The target is a LysR family regulator from Pseudomonas.

Target sequence: MNCESSTQLLLRQDLDLTIVTRKPGDEVGQLLRQERLVWAEAQNAAIHEQNPLPLAMDGMTCFCTQWACNALDARGRDYRLAYNCPSLSTIMAVVNVGLAMTAQLESLVPQDWRILGEAEGLPQLPLLNIMLVRHPNKPSPITECLAEHIIEGFKP

Starting binder sequence: QKSLLEIIRRALRRAAEIAEKEGSGDPEAFRRALRRLDQGDDDFLILRRDKNGKLTYVEVFIIFFDDQ

Backbone model:
């Protein structure tokens, strides 16, 4: 499951290294990059013109889903969680065939999707920090090697 | 900008190469993680070890934390 609570994740002793996404102002881990969370749909699907908006998301236990839904609630925009998707690949499959729209990190949005914003009546979503968390239980040279290559990959 | 997934794939390939060359860890654990990502599995990195410290399981794991 991709959406564990931060408390549960930080208490797990079987982890060496995790990559987490958090709102700004959280000091756990090392910052890799900031990214926008964006609304997106398949290029020609015009899903944003539907009411209620059909969403493909990873359920209400996922904080990304909660953030997206809270933003729509604040705007007064009707939506339904039409597809409860257990993975990014399932979200992509549903969105690709034009059944729903989603909210996703900008760098994960395929080039043949359309990113939506205020012009389409959608609220701004938060800027998120992608963080690398090293768990203290098992420091090892190969884990640190992997961590360093991840960090290097995020450099411009 | 480079996607998060592509960055992770490159890092896993590199870690597998280093593990094989240096005889440290289990290079196949990193290769299994790569195959999962190529199959569209969006889990992000969890490393698990046996009692001897050898990697027995690699899973990539993205967590969206609750913002207090």
């Amino acid at each position: 499951m991709n959406c564990e609570s931060s408390t549960q994740l930080l208490l797990r002793q079987d982890l060496d290294l995790t990559i987490v996404t958090r709102k700004p102002g959280d000091e756990v881990g090392q910052l890799l990059r900031q990214e926008r969370l964006v609304w997106a749909e398949a290029q020609n699907a015009a899903i944003h013109e539907q009411n209620p908006l059909p969403l493909a998301m990873d359920g209400m236990t996922c904080f990304c889903t909660q953030w997206a839904c809270n933003a729509l609630d604040a705007r007064g925009r009707d939506y339904r969680l039409a597809y409860n998707c257990p993975s990014l690949s399932t979200i992509m499959a549903v969105v690709n065939v034009g059944l729903a729209m989603t909210a996703q990190l900008e760098s994960l949005v395929p080039q043949d999707w359309r990113i939506l914003g205020e012009a389409e009546g959608l609220p701004q979503l938060p800027l998120l920090n992608i963080m690398l968390v090293r768990h203290p239980n098992k420091p090892s040279p190969i884990t640190e090697c992997l961590a360093e290559h991840i960090i290097e990959g995020f450099k411009p | 900008q480079k996607s998060l997934l592509e960055i992770i794939r490159r890092a896993l390939r590199r870690a597998a190469e280093i593990a094989e060359k240096e005889g440290s860890g289990d290079p196949e654990a990193f290769r299994r993680a790569l195959r999962r990502l190529d199959q569209g599995d969006d889990d992000f990195l969890i490393l698990r070890r046996d009692k001897n410290g050898k990697l027995t399981y690699v899973e990539v794991f993205i967590i969206f934390f609750d913002d207090q």

Every structure and binding effect described here is a computational prediction, not a measurement.

## Variant 1

Problem: With the starting binder as the reference, do leucine 5 to phenylalanine, isoleucine 7 to methionine, isoleucine 62 to threonine and isoleucine 63 to serine tighten its hold on the target?

Solution: Seemingly not; its predicted grip loosens greatly. In the reference, binder Leu5 rests against target Leu108, binder Ile7 against target Phe154, and binder Ile63 against target Leu9 and Val20. Serine may be too small and polar for that last patch, but the variant cannot be placed reliably, so the cause is uncertain.

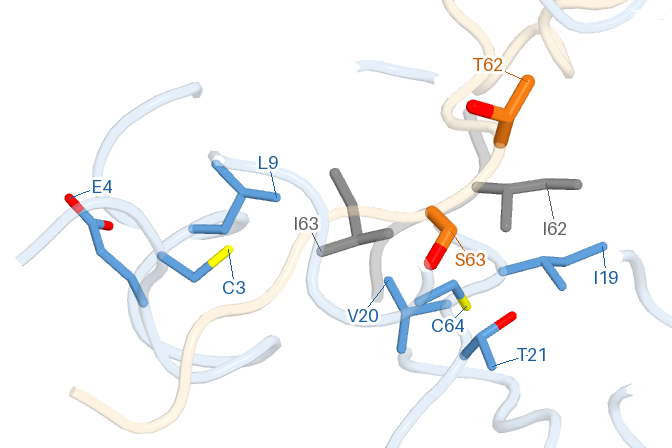
Binder isoleucine 63 to serine and isoleucine 62 to threonine near target Ile19 and Val20, with old side chains gray, new ones orange and target residues blue. Here and below, any dashes link polar atoms that lie close in one sampled model; only those that persist from model to model count as bonds in the text.

## Variant 2

Problem: Do lysine 2 to proline and arginine 14 to glutamate weaken the binder's interaction with the target?

Solution: No, the modelled interaction tightens, and this becomes the reference. In the binder's opening loop, Pro2 keeps the backbone hydrogen bond to target Arg33 but loses lysine's bond to target Gly153. In its first helix, Glu14 adds a hydrogen bond to target His149, which arginine only leans against. That bond may help, though neither edit is tested alone.

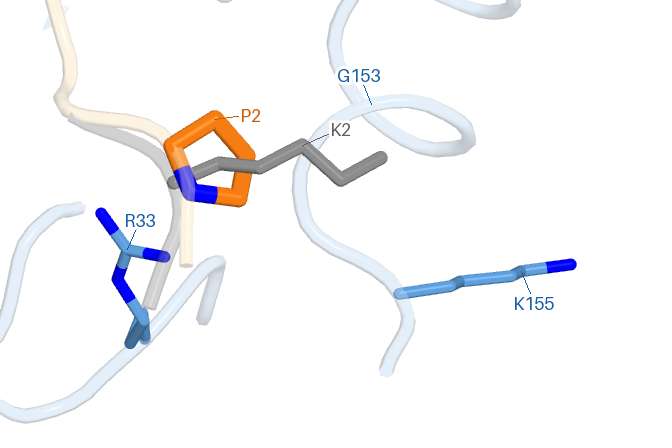
Binder lysine 2 to proline beside target Arg33 and Gly153.

## Variant 3

Problem: Would I regret ordering the binder with leucine 4 to glutamine, isoleucine 46 to valine, phenylalanine 65 to leucine and aspartate 66 to glutamate?

Solution: Probably; predicted binding gets far worse. No dependable arrangement emerges, leaving only the reference as a guide. There, binder Leu4 touches target Ile19 and Phe154, oily surroundings that probably disfavor glutamine. Binder Phe65 meets target Phe63 and Trp67, and binder Asp66 forms a salt bridge with target Arg22, so several contacts are at risk together.

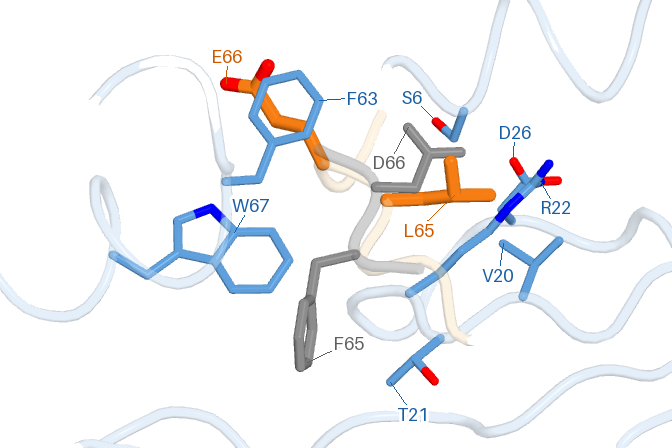
Binder phenylalanine 65 to leucine and aspartate 66 to glutamate, overlaid on the reference pose near target Arg22 and Trp67.

## Variant 4

Problem: Does the glycine 40 to leucine variant hold on to the target more tightly?

Solution: Seemingly not; its computed grip is far looser, with no trustworthy placement. In the reference, binder Gly40 hydrogen-bonds through its backbone to target Ser89. Glycine allows backbone shapes that other residues resist, which this loop may need.

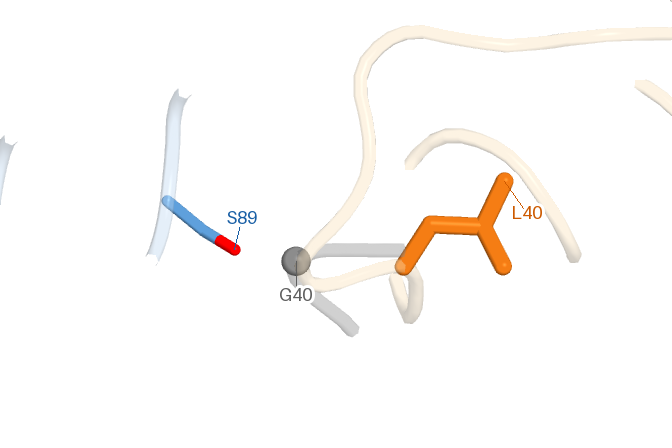
Binder glycine 40 to leucine beside target Ser89.

## Variant 5

Problem: Do glycine 40 to tyrosine and phenylalanine 65 to tryptophan weaken the binder's interaction?

Solution: Yes, they are predicted to weaken it. Binder Tyr40 keeps the bond to target Ser89 and reaches target Met92. However, binder Trp65 leaves target Phe63 and Trp67 for Ser6, Val20 and Arg22, while binder Asp66 loses hydrogen bonds to target Ser6 and Thr21. Either the rearranged strand or the missing glycine could be responsible.

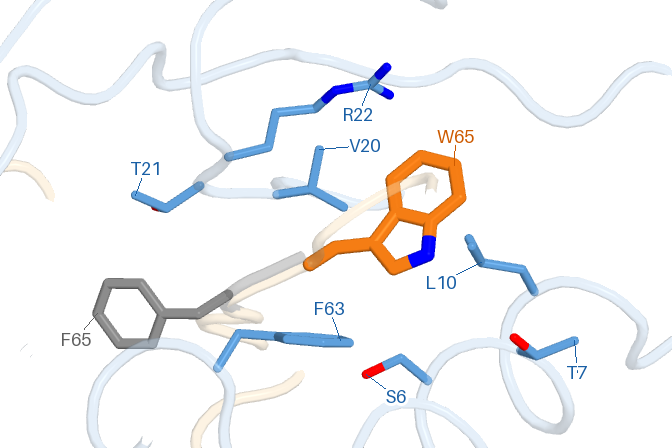
Binder phenylalanine 65 to tryptophan near target Ser6, Val20 and Arg22.

## Variant 6

Problem: Are leucine 5 to valine and leucine 55 to glycine binder edits I'd regret?

Solution: Probably; binding is expected to worsen. Binder Val5 still touches target Leu108, while binder position 55 loses only a glancing contact with target Ile142. These contacts explain little. Valine in a helix and glycine in a strand may instead unsettle the binder's fold.

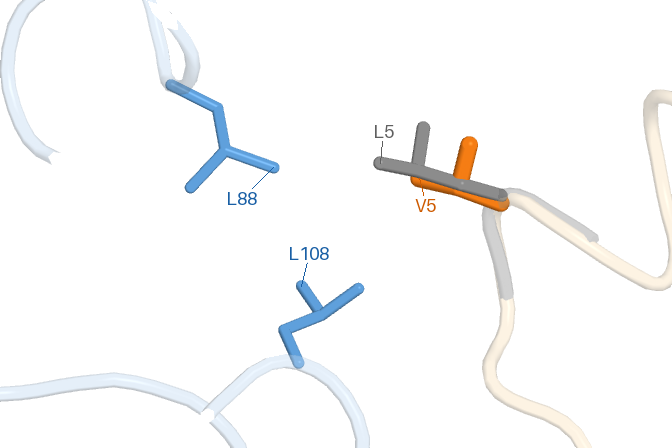
Binder leucine 5 to valine near target Leu88 and Leu108.

## Variant 7

Problem: Does the binder grip more tightly with leucine 4 to valine, leucine 47 to proline, phenylalanine 65 to proline and aspartate 66 to serine?

Solution: Apparently not; its modelled grip loosens. The binder shifts, its Pro65 abandons target Phe63 and Trp67, and its Ser66 lacks the salt bridge to target Arg22. Both prolines fall in strands, where their inability to donate a backbone hydrogen bond plausibly disrupts pairing.

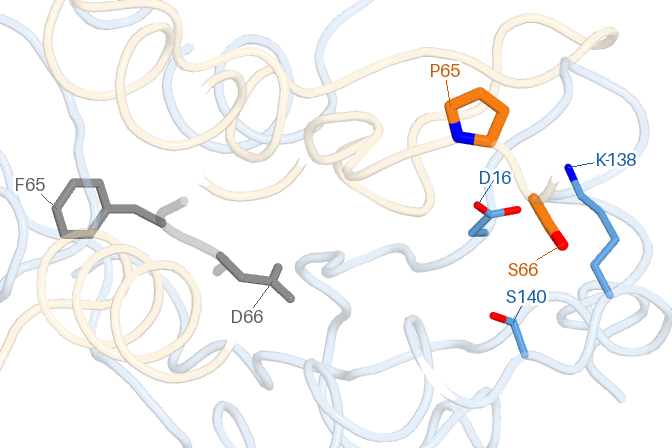
Binder phenylalanine 65 to proline and aspartate 66 to serine near target Asp16 and Ser140, with the reference overlaid on the new pose.

## Variant 8

Problem: Do glutamate 59 to arginine and isoleucine 63 to methionine weaken the binder's interaction?

Solution: No, the predicted interaction is essentially unaffected, and the reference stays. Binder Glu59 has no lasting contact, whereas Arg59 forms a salt bridge with target Asp14 and backbone bonds with target Asp16 and Leu17. Binder Met63 pairs with the target backbone at Ile19 and Thr21. Why these additions bring no gain is unclear.

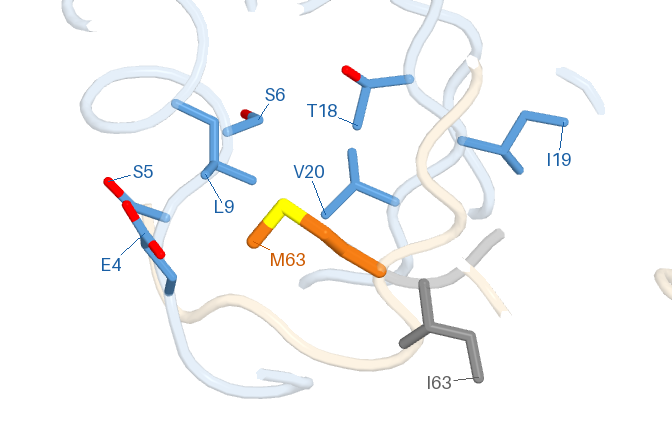
Binder isoleucine 63 to methionine near target Glu4 and Val20, with the reference overlaid on the new pose.

## Variant 9

Problem: Would I regret a binder carrying serine 3 to tyrosine and isoleucine 46 to tyrosine?

Solution: Probably; computed binding gets worse. Binder Tyr3 gains contact with target Arg33, and binder Tyr46 with target Leu15. Yet binder Pro2 loses its bond to target Arg33, and binder Leu4 leaves target Ile19. Making room for the rings may cost more than they contribute.

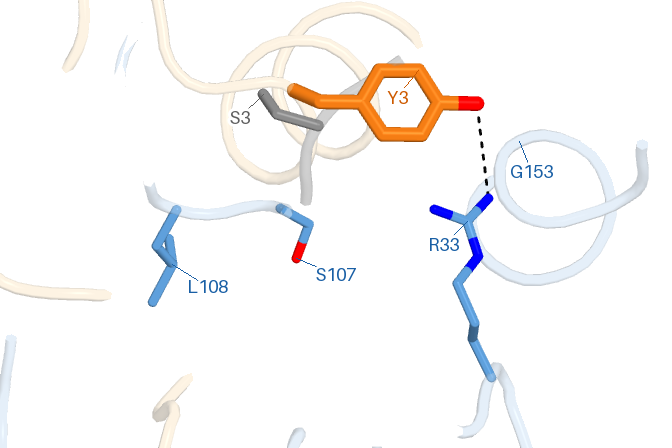
Binder serine 3 to tyrosine near target Arg33 and Ser107.

## Variant 10

Problem: Does the binder hold on more tightly with alanine 15 to valine, tyrosine 57 to lysine, valine 58 to phenylalanine and glutamate 59 to arginine?

Solution: Seemingly yes; its predicted grip is far tighter, making this the reference. Binder Ala15 only grazes a target helix, whereas Val15 nestles among that helix's Ile142, Cys145, Leu146 and His149. The binder's second strand also engages: Phe58 meets target Asp16 and Leu146, and Arg59 pairs with the target backbone at Asp16 and Leu17. Fuller hydrophobic packing around target Leu146 is a plausible explanation, although the credit belongs to the edits as a group.

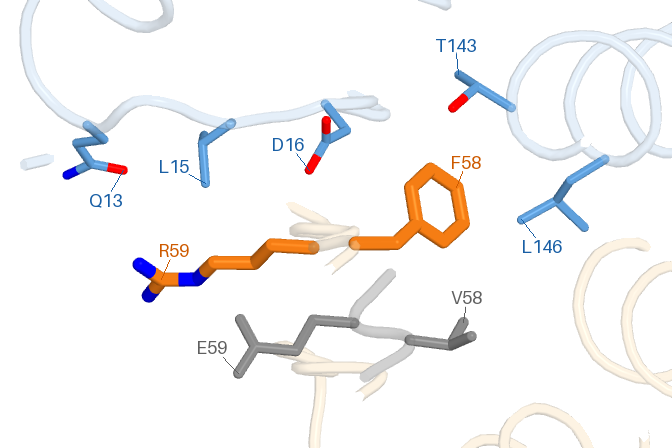
Binder glutamate 59 to arginine and valine 58 to phenylalanine near target Asp16 and Leu146, with the earlier binder overlaid on the new pose.

## Variant 11

Problem: Do isoleucine 18 to valine and phenylalanine 65 to glutamine weaken the binder's interaction?

Solution: No, the modelled interaction is about the same, and neither edit is kept. Binder position 18 skims target Cys145 either way. Binder Gln65 trades contacts including target Trp67 and Leu128 for Phe63, while binder Asp42 gains a hydrogen bond to target Leu88, perhaps compensating.

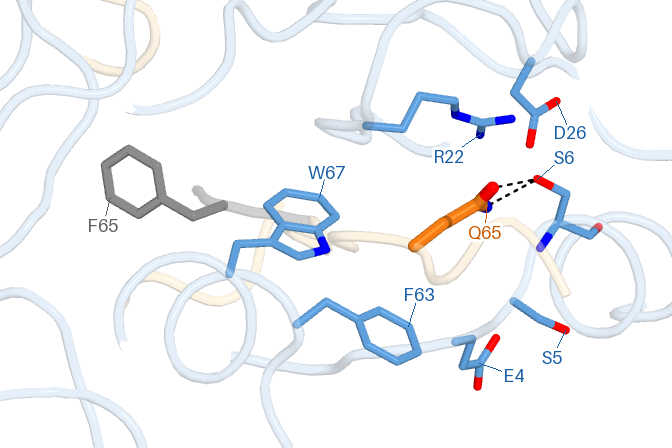
Binder phenylalanine 65 to glutamine near target Phe63 and Trp67, with the reference overlaid on the new pose.

## Variant 12

Problem: Would I regret ordering the binder with leucine 4 to phenylalanine, phenylalanine 30 to methionine, phenylalanine 61 to arginine and aspartate 66 to serine?

Solution: Probably; predicted binding declines. Binder Phe4 reaches more hydrophobic surface, but neighboring Ser3 loses target Leu108. Binder Met30 retains target Ile142. Binder Arg61 gains a salt bridge to target Glu4, yet approaches the positive target Arg12 and loses backbone pairing with target Leu17. Repulsion and poorer pairing may outweigh the gains.

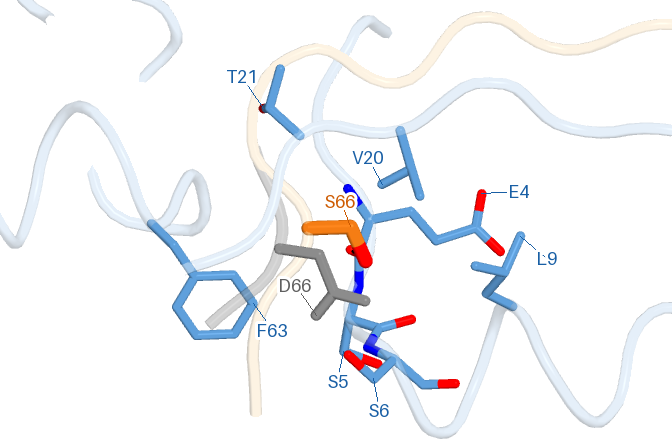
Binder aspartate 66 to serine near target Glu4 and Thr21.

## Variant 13

Problem: Do glutamine 1 to leucine and isoleucine 8 to leucine give the binder a firmer hold?

Solution: Seemingly not; its computed grip stays similar, so the reference stands. Binder Leu1 lies against target Arg33 as glutamine does. Binder Leu8 sits more snugly against target Ile19 and Ile150, but this patch appears to accept either isomer.

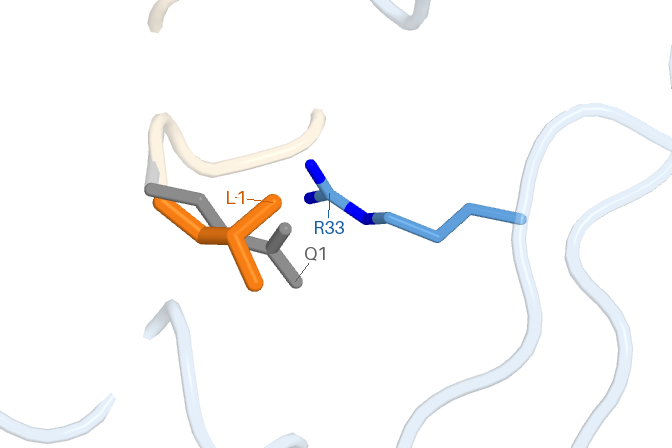
Binder glutamine 1 to leucine beside target Arg33.

## Variant 14

Problem: Does arginine 48 to tyrosine weaken the interaction between binder and target?

Solution: No, the predicted interaction tightens, and this becomes the reference. In the binder's first strand, Arg48 merely brushes target Ile142, whereas Tyr48 settles against it. An aromatic ring probably suits this hydrophobic side chain better than a charged group does. The binder also shifts, bringing its Ile18 against target Cys145 and its Thr56 against target Asp16, while its Asp42 hydrogen-bonds to target Leu88.

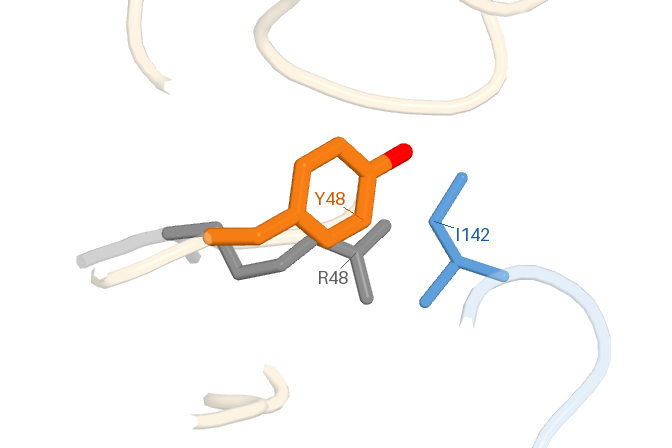
Binder arginine 48 to tyrosine beside target Ile142, with the earlier binder overlaid on the new pose.

## Variant 15

Problem: Is phenylalanine 64 to asparagine a binder edit I'd regret?

Solution: Not really; expected binding is about unchanged, though the edit is not kept. Binder Phe64 contacts target Cys64, Trp67 and Leu128, whereas Asn64 hydrogen-bonds to the target backbone at Ile19 and Thr21. The binder's third strand seems able to rearrange, exchanging one set of contacts for another.

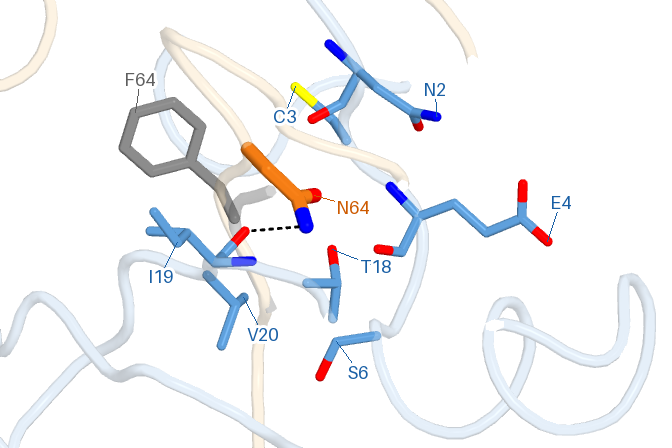
Binder phenylalanine 64 to asparagine near target Ile19 and Val20, with the reference overlaid on the new pose.

## Variant 16

Problem: Does the valine 15 to serine variant hold the target more tightly?

Solution: Seemingly not; its modelled grip loosens. Binder Ser15 loses target Ile142 and Cys145 and scarcely reaches target Leu146 and His149, and the binder shifts. This lone edit suggests that valine's nonpolar bulk matters against the target helix.

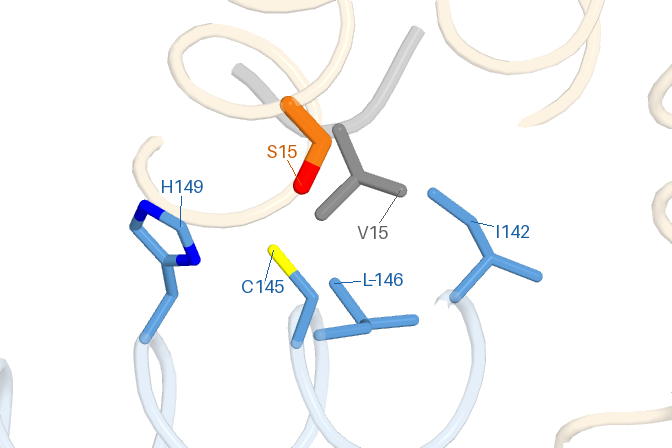
Binder valine 15 to serine among target Ile142, Cys145, Leu146 and His149.

## Variant 17

Problem: Do glutamine 1 to asparagine, proline 2 to serine, glutamate 14 to aspartate and aspartate 67 to serine weaken the binder's interaction?

Solution: No, the computed interaction is essentially unaffected, and the reference stays. Binder Ser2 keeps the backbone bond to target Arg33, and binder Asp14 still touches target His149. The binder's end residues lose a hydrogen bond to target Arg33 and a salt bridge to target Arg22, suggesting that these add little.

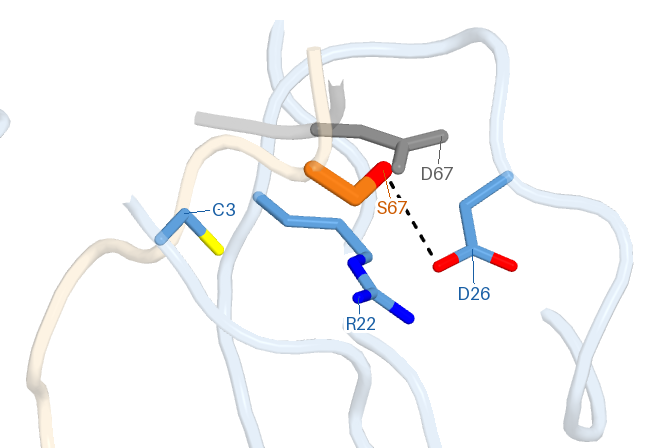
Binder aspartate 67 to serine near target Cys3 and Arg22.

## What the target wants

The best design overall is variant 14, which adds Tyr48 to the binder's previously adopted Pro2, Glu14, Val15, Lys57, Phe58 and Arg59. It is predicted to bind far better than the starting design.

Final binder sequence: QPSLLEIIRRALREVAEIAEKEGSGDPEAFRRALRRLDQGDDDFLILYRDKNGKLTKFRVFIIFFDDQ

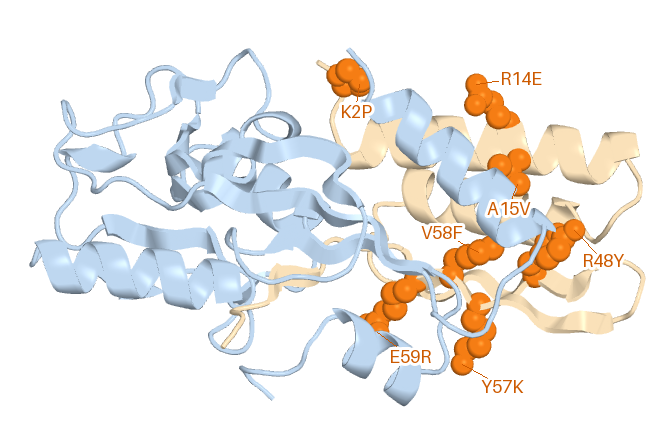
The final complex, with the target pale blue, the binder pale orange and side chains that differ from the start as orange spheres.

The predictions favor hydrophobic cover for the target helix running from Ile142 to Phe154. The clearest preferences are valine over serine at binder position 15 and tyrosine over arginine at 48. Binder Leu4, Ile7, Phe30 and Phe58 extend that cover, while binder Leu5 meets target Leu108 and an acidic residue at binder position 14 appears to suit target His149.

The favored models also pair backbones, joining binder positions 57 and 59 to target Asp16 and Leu17, and binder positions 63 and 65 to target Thr21. The binder's ends tolerate change, and either position 64 or 65 can accept a polar amide.

The predictions argue against bulky replacements for binder Gly40. Less certainly, because those edits come in combinations, they also discourage replacing binder Leu4 or Leu5, putting proline in its strands, or placing positive charge beside target Arg12.